User: How can an antibody grip a mostly helical surface where greasy side chains lie among charged ones, so that covering the former risks burying the latter without a partner? The target is a DUF507 family protein from an Anaerolineae bacterium, possibly just one domain, and the binder is an Fv.

Target: MSCSWRDTVKLSEAKVDALTAEIVRMLQQRDDLQIRLPPTRLRVLVRQTMIDELTVEDRLDEEIRRMLLPYEHEMRRGGVSYNAMFNRIKAKLVRERGLIL

Starting Fv: VH: EVQLVESGGGLVQPGGSLRLSCAASGFTISNQFIHWVRQAPGKGLEWVAGINVKDGKTYYADSVKGRFTISADTSKNTAYLQMNSLRAEDTAVYYCARGFGILFAEIIYWGQGTLVTVSS VL: DIQMTQSPSSLSASVGDRVTITCRASQFVDKYFLAWYQQKPGKAPKLLIYGASDLRSGVPSRFSGSGSGTDFTLTISSLQPEDFATYYCQQDYDTPPTFGQGTKVEIK

Folding the sequences together gives this model.
Amino acid sequence: MSCSWRDTVKLSEAKVDALTAEIVRMLQQRDDLQIRLPPTRLRVLVRQTMIDELTVEDRLDEEIRRMLLPYEHEMRRGGVSYNAMFNRIKAKLVRERGLIL
Amino acid sequence: EVQLVESGGGLVQPGGSLRLSCAASGFTISNQFIHWVRQAPGKGLEWVAGINVKDGKTYYADSVKGRFTISADTSKNTAYLQMNSLRAEDTAVYYCARGFGILFAEIIYWGQGTLVTVSS
Amino acid sequence: DIQMTQSPSSLSASVGDRVTITCRASQFVDKYFLAWYQQKPGKAPKLLIYGASDLRSGVPSRFSGSGSGTDFTLTISSLQPEDFATYYCQQDYDTPPTFGQGTKVEIK
Repeated sequence: MSCSWRDTVKLSEAKVDALTAEIVRMLQQRDDLQIRLPPTRLRVLVRQTMIDELTVEDRLDEEIRRMLLPYEHEMRRGGVSYNAMFNRIKAKLVRERGLIL
Repeated sequence: EVQLVESGGGLVQPGGSLRLSCAASGFTISNQFIHWVRQAPGKGLEWVAGINVKDGKTYYADSVKGRFTISADTSKNTAYLQMNSLRAEDTAVYYCARGFGILFAEIIYWGQGTLVTVSS
Repeated sequence: DIQMTQSPSSLSASVGDRVTITCRASQFVDKYFLAWYQQKPGKAPKLLIYGASDLRSGVPSRFSGSGSGTDFTLTISSLQPEDFATYYCQQDYDTPPTFGQGTKVEIK
């Protein structure tokens, strides 16, 4: 089963802000929660947490590209493809860090 | 142009010591994972030890843990395997090896090997 | 430790034959961490396949790899005289990296 439709769905900054506001509103309206952060700090935390989770794969990919940059010519000479190495590093880091992509 | 050249093998009595060297050229070992892999005569390949040269972290097979020490000297671009308390079963050709970067054990580059014989 | 068990331990085949070598892991191995090596007498091993199925550049296309989980296969589609060698699988999913015991391929 292909996941190709997922590759076209991205959240704009405006949508992230709208979801942040809704999440904060729902949290502040719960009687069973005691929120000790000021509302402006809570909004920043929720927004940043959401952005971090939505960008984890892109940030991981960029980290791997930086790790591989010095080895691009060596990989060609050694007969090993960049994409294969990229995927193997990614699989290893996802496992080691417990990431959910 | 990537080369690994092992040296220091030879004949040694049980309980003795040897130090193997792995001189690297065509690359700098500073950001590499260097492996030692051995092969007893007529037998298969056995991974022995590895070092992440960047952070100095070392790894050993259970069969050699406590007796062998892997190290690296980046100023000489050379890795070492100090072998103490040698036993007859340590008799093997010892290969120095590396893959790509510090995360991989898939071995692209192998040295020619150096023979260690442990015999009375 | 993950034990890698190859089958068969040795085989004889004619030039042109299809040869299949299997490698079974004692535990799950993500295919990205499975490699195959060729070793000729008196020489260091040579990487053929990495990531279970990715052929190293310069290796003849008659070599292929497949499998996942615990069962992996190296196939030579039409055996050539220069393929006389011993073949090893290797995992690097868990430390320590481990090799299969080897499969010796002899040409009749």

Reply: All structures and binding effects here are computed, not measured. Numbering is sequential along each chain. Binder residues carry HC (heavy chain) or LC (light chain), and unlabelled ones are the target's. Each trial is compared with the parent sequence, the best design so far. The starting Fv has no reliably predicted pose.

User: Is the interaction likely to be reinforced by HC F104L + HC I108R + LC Y93W?

Reply: No, it is likely left about as is. LC Trp93 rests against Arg95, but HC Arg108 only grazes Val80 and HC Leu104 finds no lasting partner. The parent sequence stays.

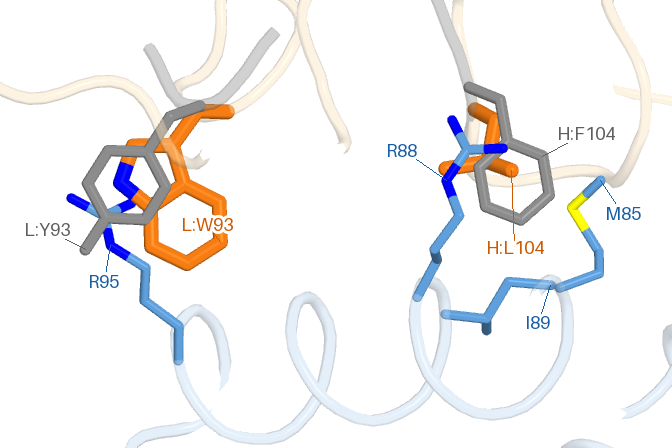
LC Y93W and HC F104L with Met85, Arg88, Ile89 and Arg95; close-ups show old side chains gray, new ones orange and target residues blue. The close-ups each come from a single predicted structure, whose polar contacts are dashed; a bond that most other predictions lack is treated as absent in the text.

User: Is the HC F100L variant predicted to be the better binder?

Reply: Yes, predicted better. Where no pose was dependable before, Leu at this CDR-H3 position settles against Met75 and Met85. An aliphatic side chain may fit these flexible methionines more easily than a rigid ring. This becomes the parent sequence.

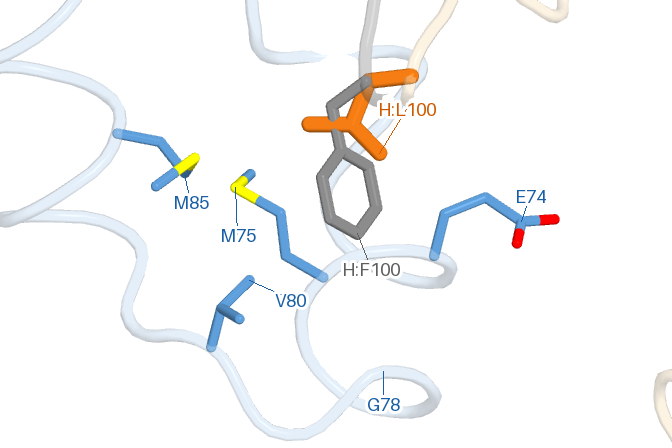
HC F100L with Glu74, Met75, Gly78, Val80 and Met85.

User: Does HC F104I + LC Y32N gain or lose affinity?

Reply: It loses a great deal of predicted affinity, and the pose becomes uncertain. HC Phe104 only brushes Arg88 in the parent sequence, while LC Tyr32, in CDR-L1, lies against Asn87 and Arg88. Either replacement, or both, could be responsible.

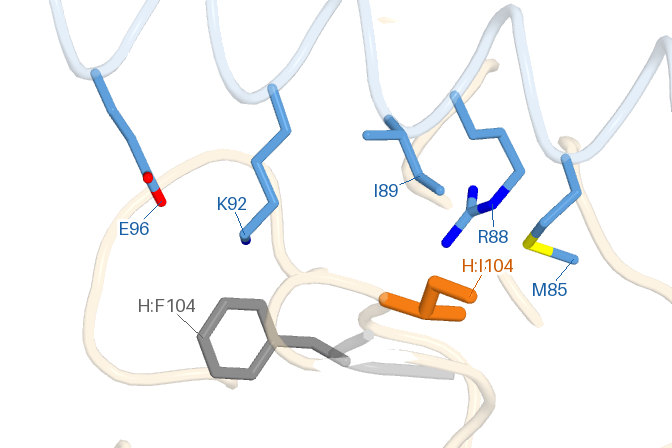
HC F104I with Met85, Arg88, Ile89, Lys92 and Glu96.

User: Is HC F104V alone likely to reinforce the interaction?

Reply: No, it likely undermines it. Valine trades the faint Arg88 contact for packing against Met85, and the LC Tyr32 backbone gains a hydrogen bond to Arg88. These contacts do not explain the decline.

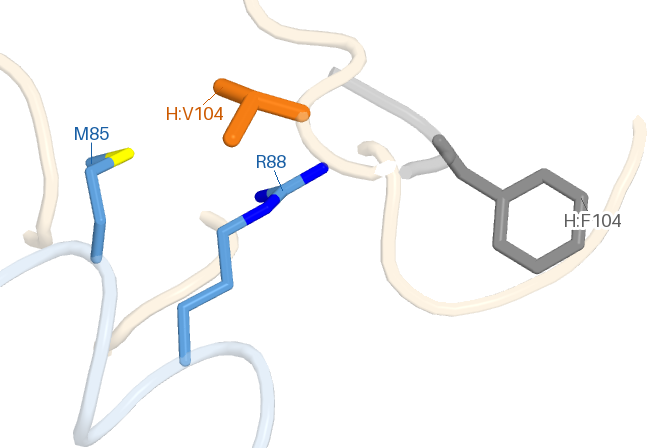
HC F104V with Met85 and Arg88, the old binder laid onto the new pose.

User: Is LC L55K + LC R56G + LC Y93S predicted to bind better?

Reply: No, predicted far worse, with no trustworthy pose. In CDR-L2, LC Leu55 skims Gly79, and LC Arg56 lies against it while hydrogen bonding to the Gly78 backbone. In CDR-L3, LC Tyr93 both touches and hydrogen bonds to Arg95. Shortening the latter two side chains plausibly loosens both ends of the site.

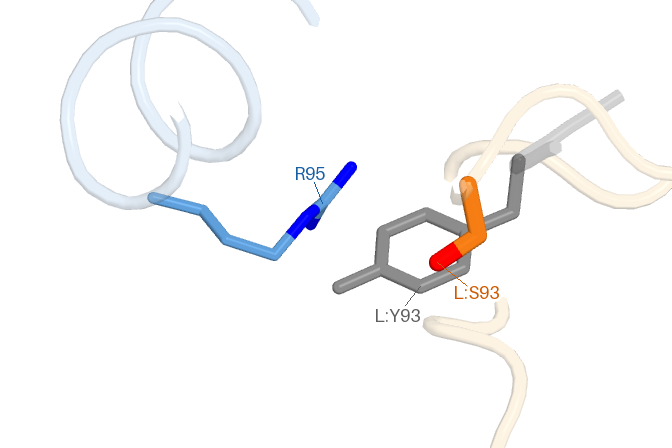
LC Y93S with Arg95.

User: Does affinity rise or fall with HC F104G + LC L55D?

Reply: Predicted affinity falls, and the placement is unreliable. The original side chains barely reach Arg88 and Gly79, respectively, so lost contacts explain little. Glycine might make CDR-H3 too flexible, but it is not tested alone.

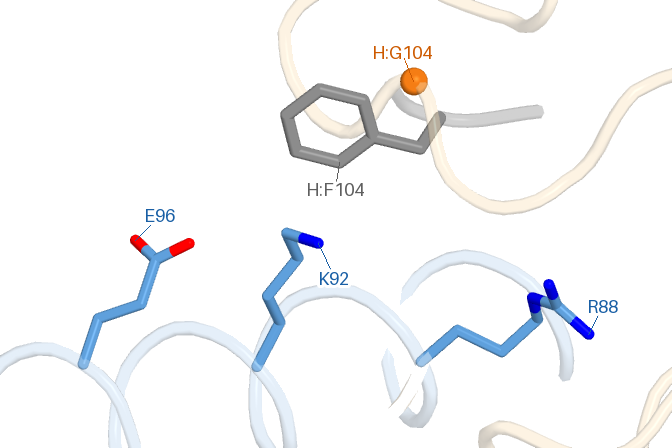
HC F104G with Arg88, Lys92 and Glu96.

User: Is LC D92K likely to strengthen the interaction?

Reply: No, it likely weakens it, and the pose is left in doubt. LC Asp92, in CDR-L3, forms a salt bridge with Arg88. Lysine removes that pairing and presumably brings repulsion instead.

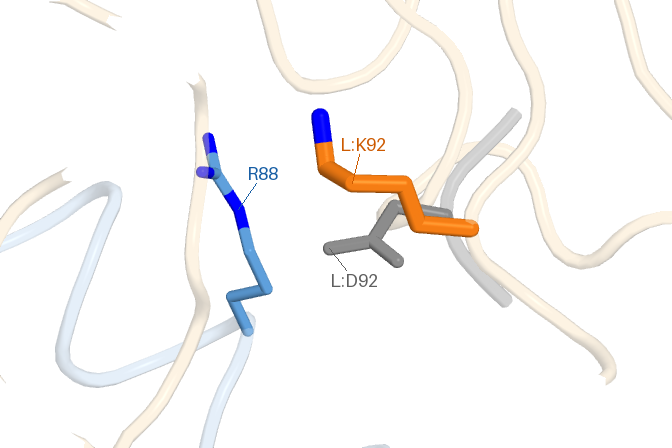
LC D92K with Arg88.

User: Is HC F104I + HC A105E + LC Y32N predicted to be the better binder?

Reply: Yes, predicted better, and all three carry forward. HC Ala105 hardly touches Arg88, whereas HC Glu105 forms a salt bridge with Lys92. HC Ile104 now nestles among Tyr71, Met85 and Ile89, LC Asn32 keeps the tyrosine's contacts with Asn87 and Arg88, and LC Phe33 gains Ala91. The same variant without HC A105E is predicted far worse, so the glutamate makes the difference in this background, probably by anchoring the loop to the basic helix.

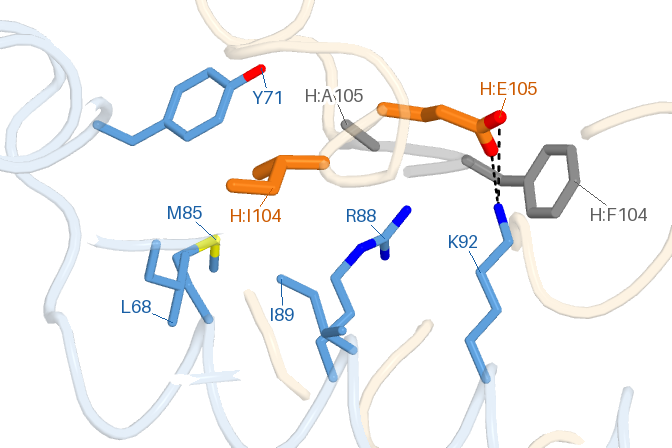
HC F104I and HC A105E with Leu68, Tyr71, Met85, Arg88, Ile89 and Lys92, the old binder laid onto the new pose.

User: Does HC G26E + HC L100M + LC D30F gain or lose affinity?

Reply: It loses heavily in the prediction, with no clear pose. In the parent sequence, the HC Gly26 backbone hydrogen bonds to Arg77, HC Leu100 sits against Glu74, Met75 and Met85, and LC Asp30 grazes Ala91. No single replacement can be blamed.

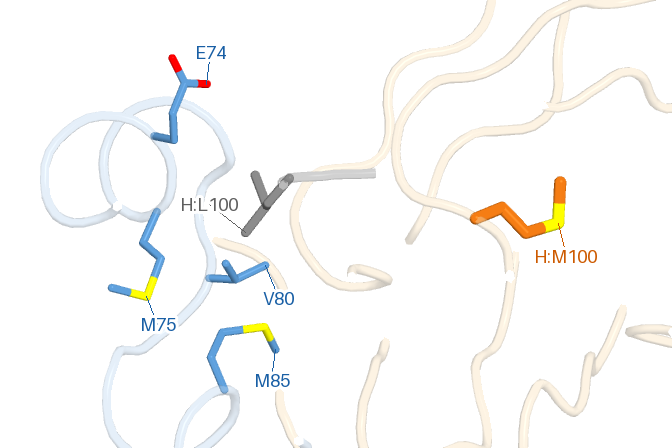
HC L100M with Glu74, Met75, Val80 and Met85, the variant laid onto the earlier design's pose.

User: Is the interaction likely to be reinforced by HC R98G?

Reply: No, likely undermined. HC Arg98, at the base of CDR-H3, forms a salt bridge with Glu74, though it sits near the like-charged Arg77. Glycine holds no contact, and LC Tyr50 also loses Met85. The arginine's pairing, or its support of the loop, apparently outweighs the repulsion.

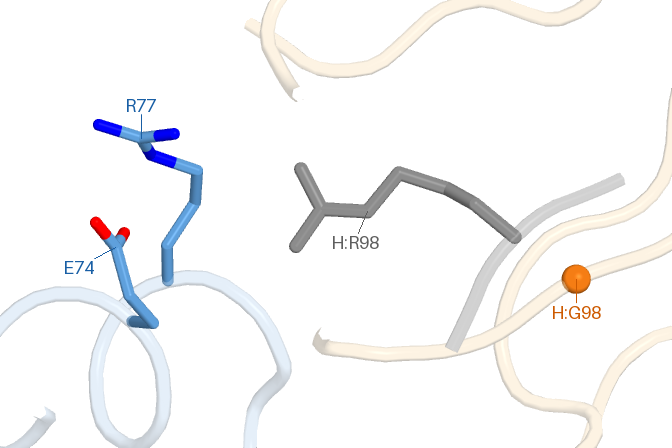
HC R98G with Glu74 and Arg77.

User: Is HC L103S + LC F33W + LC D92S predicted to bind better?

Reply: No, predicted much worse, without a credible pose. HC Leu103 covers Met67, Ile89 and Lys92, LC Phe33 lies along Arg88, Ala91 and Lys92, and LC Asp92 pairs with Arg88. The serines give up nonpolar surface and charge, and tryptophan may crowd the helix, but these effects cannot be separated.

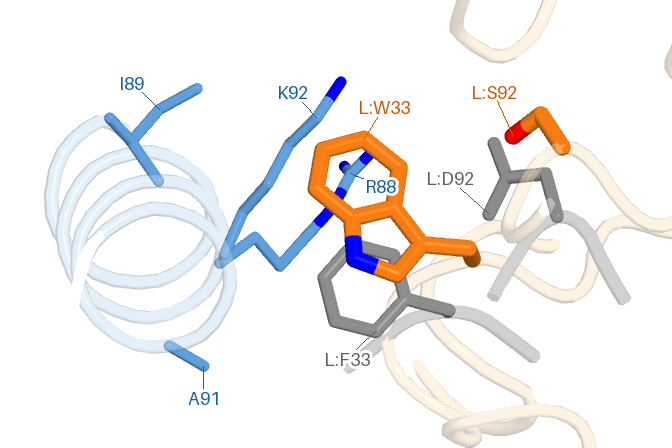
LC F33W and LC D92S with Arg88, Ile89, Ala91 and Lys92.

User: Does HC Y109A gain or lose affinity?

Reply: It loses sharply in predicted affinity, and the pose is no longer dependable. HC Tyr109, at the end of CDR-H3, hydrogen bonds to the backbone of Arg77 and Gly78, where a helix ends. Alanine has neither the reach nor the hydroxyl, which likely accounts for the loss.

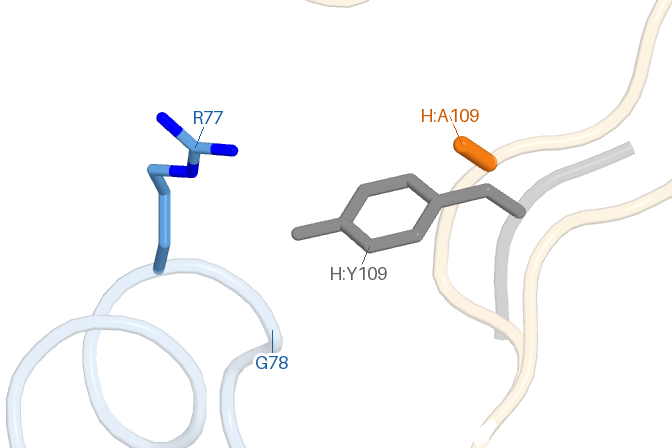
HC Y109A with Arg77 and Gly78, the variant laid onto the earlier design's pose.

User: Is HC L100I + HC E106I likely to reinforce the interaction?

Reply: Yes, likely reinforced, and both join the parent sequence. HC Ile100 keeps Glu74 and Met75, exchanging Met85 for Tyr71 and Val80. HC Ile106 gives up the glutamate's salt bridge with Arg88 to press against that residue and Met85. HC Glu105 takes over the bridge, HC Ile104 reaches Met75, and LC Ser57 hydrogen bonds to the Gly79 backbone. Together the replacements seem to extend nonpolar coverage while leaving Arg88 paired.

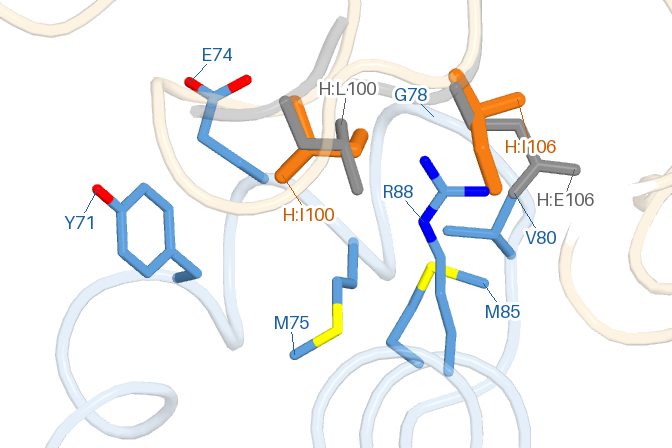
HC L100I and HC E106I with Tyr71, Glu74, Met75, Gly78, Val80, Met85 and Arg88.

User: Is LC F33N + LC R56S predicted to be the better binder?

Reply: No, predicted far worse. The phenylalanine's spread across Arg88, Ala91 and Lys92 shrinks to a slight touch on Arg88. LC Ser56 only skims Gly78 and Gly79, without the arginine's hydrogen bond. The HC Glu105 bridge to Arg88 and the LC Ser57 bond to Gly79 also vanish, suggesting that the damage spreads to neighbours.

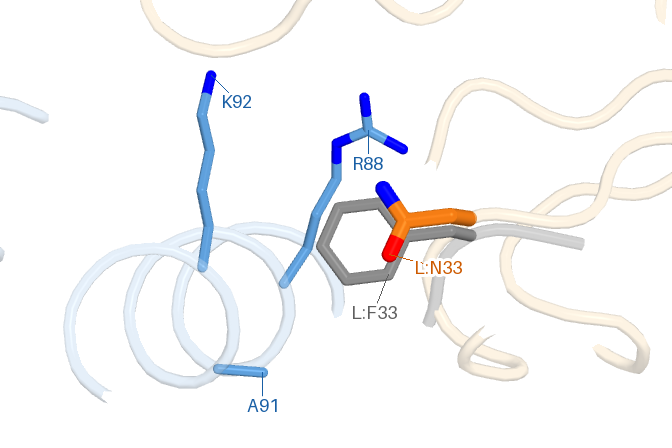
LC F33N with Arg88, Ala91 and Lys92.

User: Does affinity rise or fall with HC I100R + HC G101F + HC I108M?

Reply: Predicted affinity falls steeply, and the placement becomes uncertain. HC Ile100 occupies a largely nonpolar patch, HC Gly101 just reaches Tyr71, and HC Ile108 rests on Gly78. Burying an arginine or adding a bulky ring could each disrupt this fit.

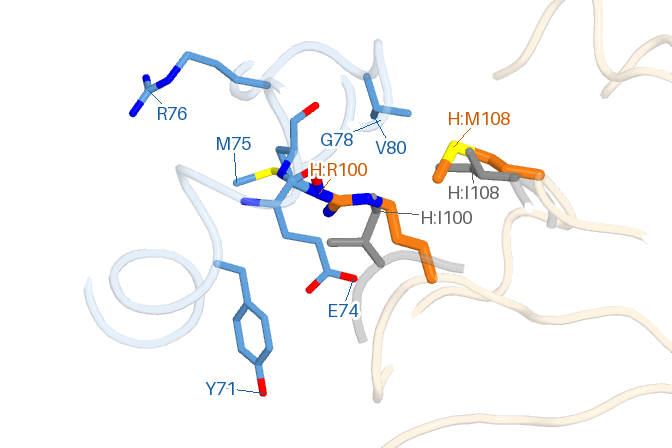
HC I100R and HC I108M with Tyr71, Glu74, Met75, Arg76, Gly78 and Val80.

User: Is HC G26S likely to strengthen the interaction?

Reply: No, it likely leaves it much the same, so the parent sequence stays. A marginal CDR-H1 contact with Arg77 disappears. HC Leu103 gains Leu68, HC Ile100 loses Val80, and HC Arg98 loses both its Glu74 bridge and its closeness to Arg77. That bridge may therefore not be indispensable.

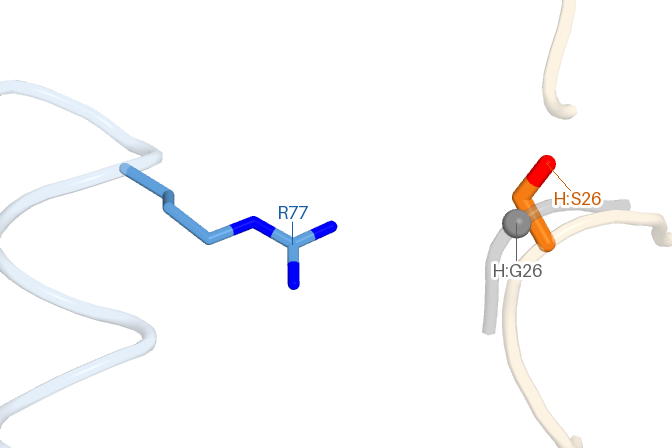
HC G26S with Arg77.

User: Which design is best overall?

Reply: The one carrying HC F100I + HC F104I + HC A105E + HC E106I + LC Y32N. It is predicted to bind far better than the start, with moderate confidence in the interface.

Final Fv: VH: EVQLVESGGGLVQPGGSLRLSCAASGFTISNQFIHWVRQAPGKGLEWVAGINVKDGKTYYADSVKGRFTISADTSKNTAYLQMNSLRAEDTAVYYCARGIGILIEIIIYWGQGTLVTVSS VL: DIQMTQSPSSLSASVGDRVTITCRASQFVDKNFLAWYQQKPGKAPKLLIYGASDLRSGVPSRFSGSGSGTDFTLTISSLQPEDFATYYCQQDYDTPPTFGQGTKVEIK

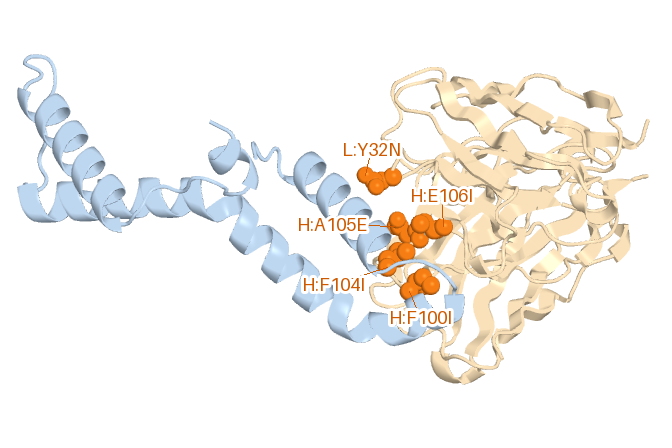
The whole final complex, with the target pale blue, the binder pale orange and side chains that differ from the start as orange spheres.

User: What does this target want from a binder?

Reply: The predictions favor an aliphatic CDR-H3 core, with HC Ile100, HC Leu103, HC Ile104 and HC Ile106 covering Met67, Tyr71, Met75, Val80, Met85 and Ile89. Beside it they favor acids: HC Glu105 for Arg88 and Lys92, LC Asp92 for Arg88, and LC Asp94, untested here, for Arg95. The aromatics LC Phe33 and LC Tyr93 lie along that basic helix.

Around the target's loop, they favor long hydrogen-bonding side chains, HC Tyr109 and LC Arg56, that reach the exposed backbone, with HC Arg98 near Glu74 and LC Tyr50 against Val80, Ala84 and Met85.

They disfavor a positive charge at LC 92 and stripping the side chain from HC 98 or HC 109. Less certainly, since the replacements come in groups, they disfavor small polar residues at HC 103, LC 33 or LC 56, and added charge or bulk at HC 100 and HC 101.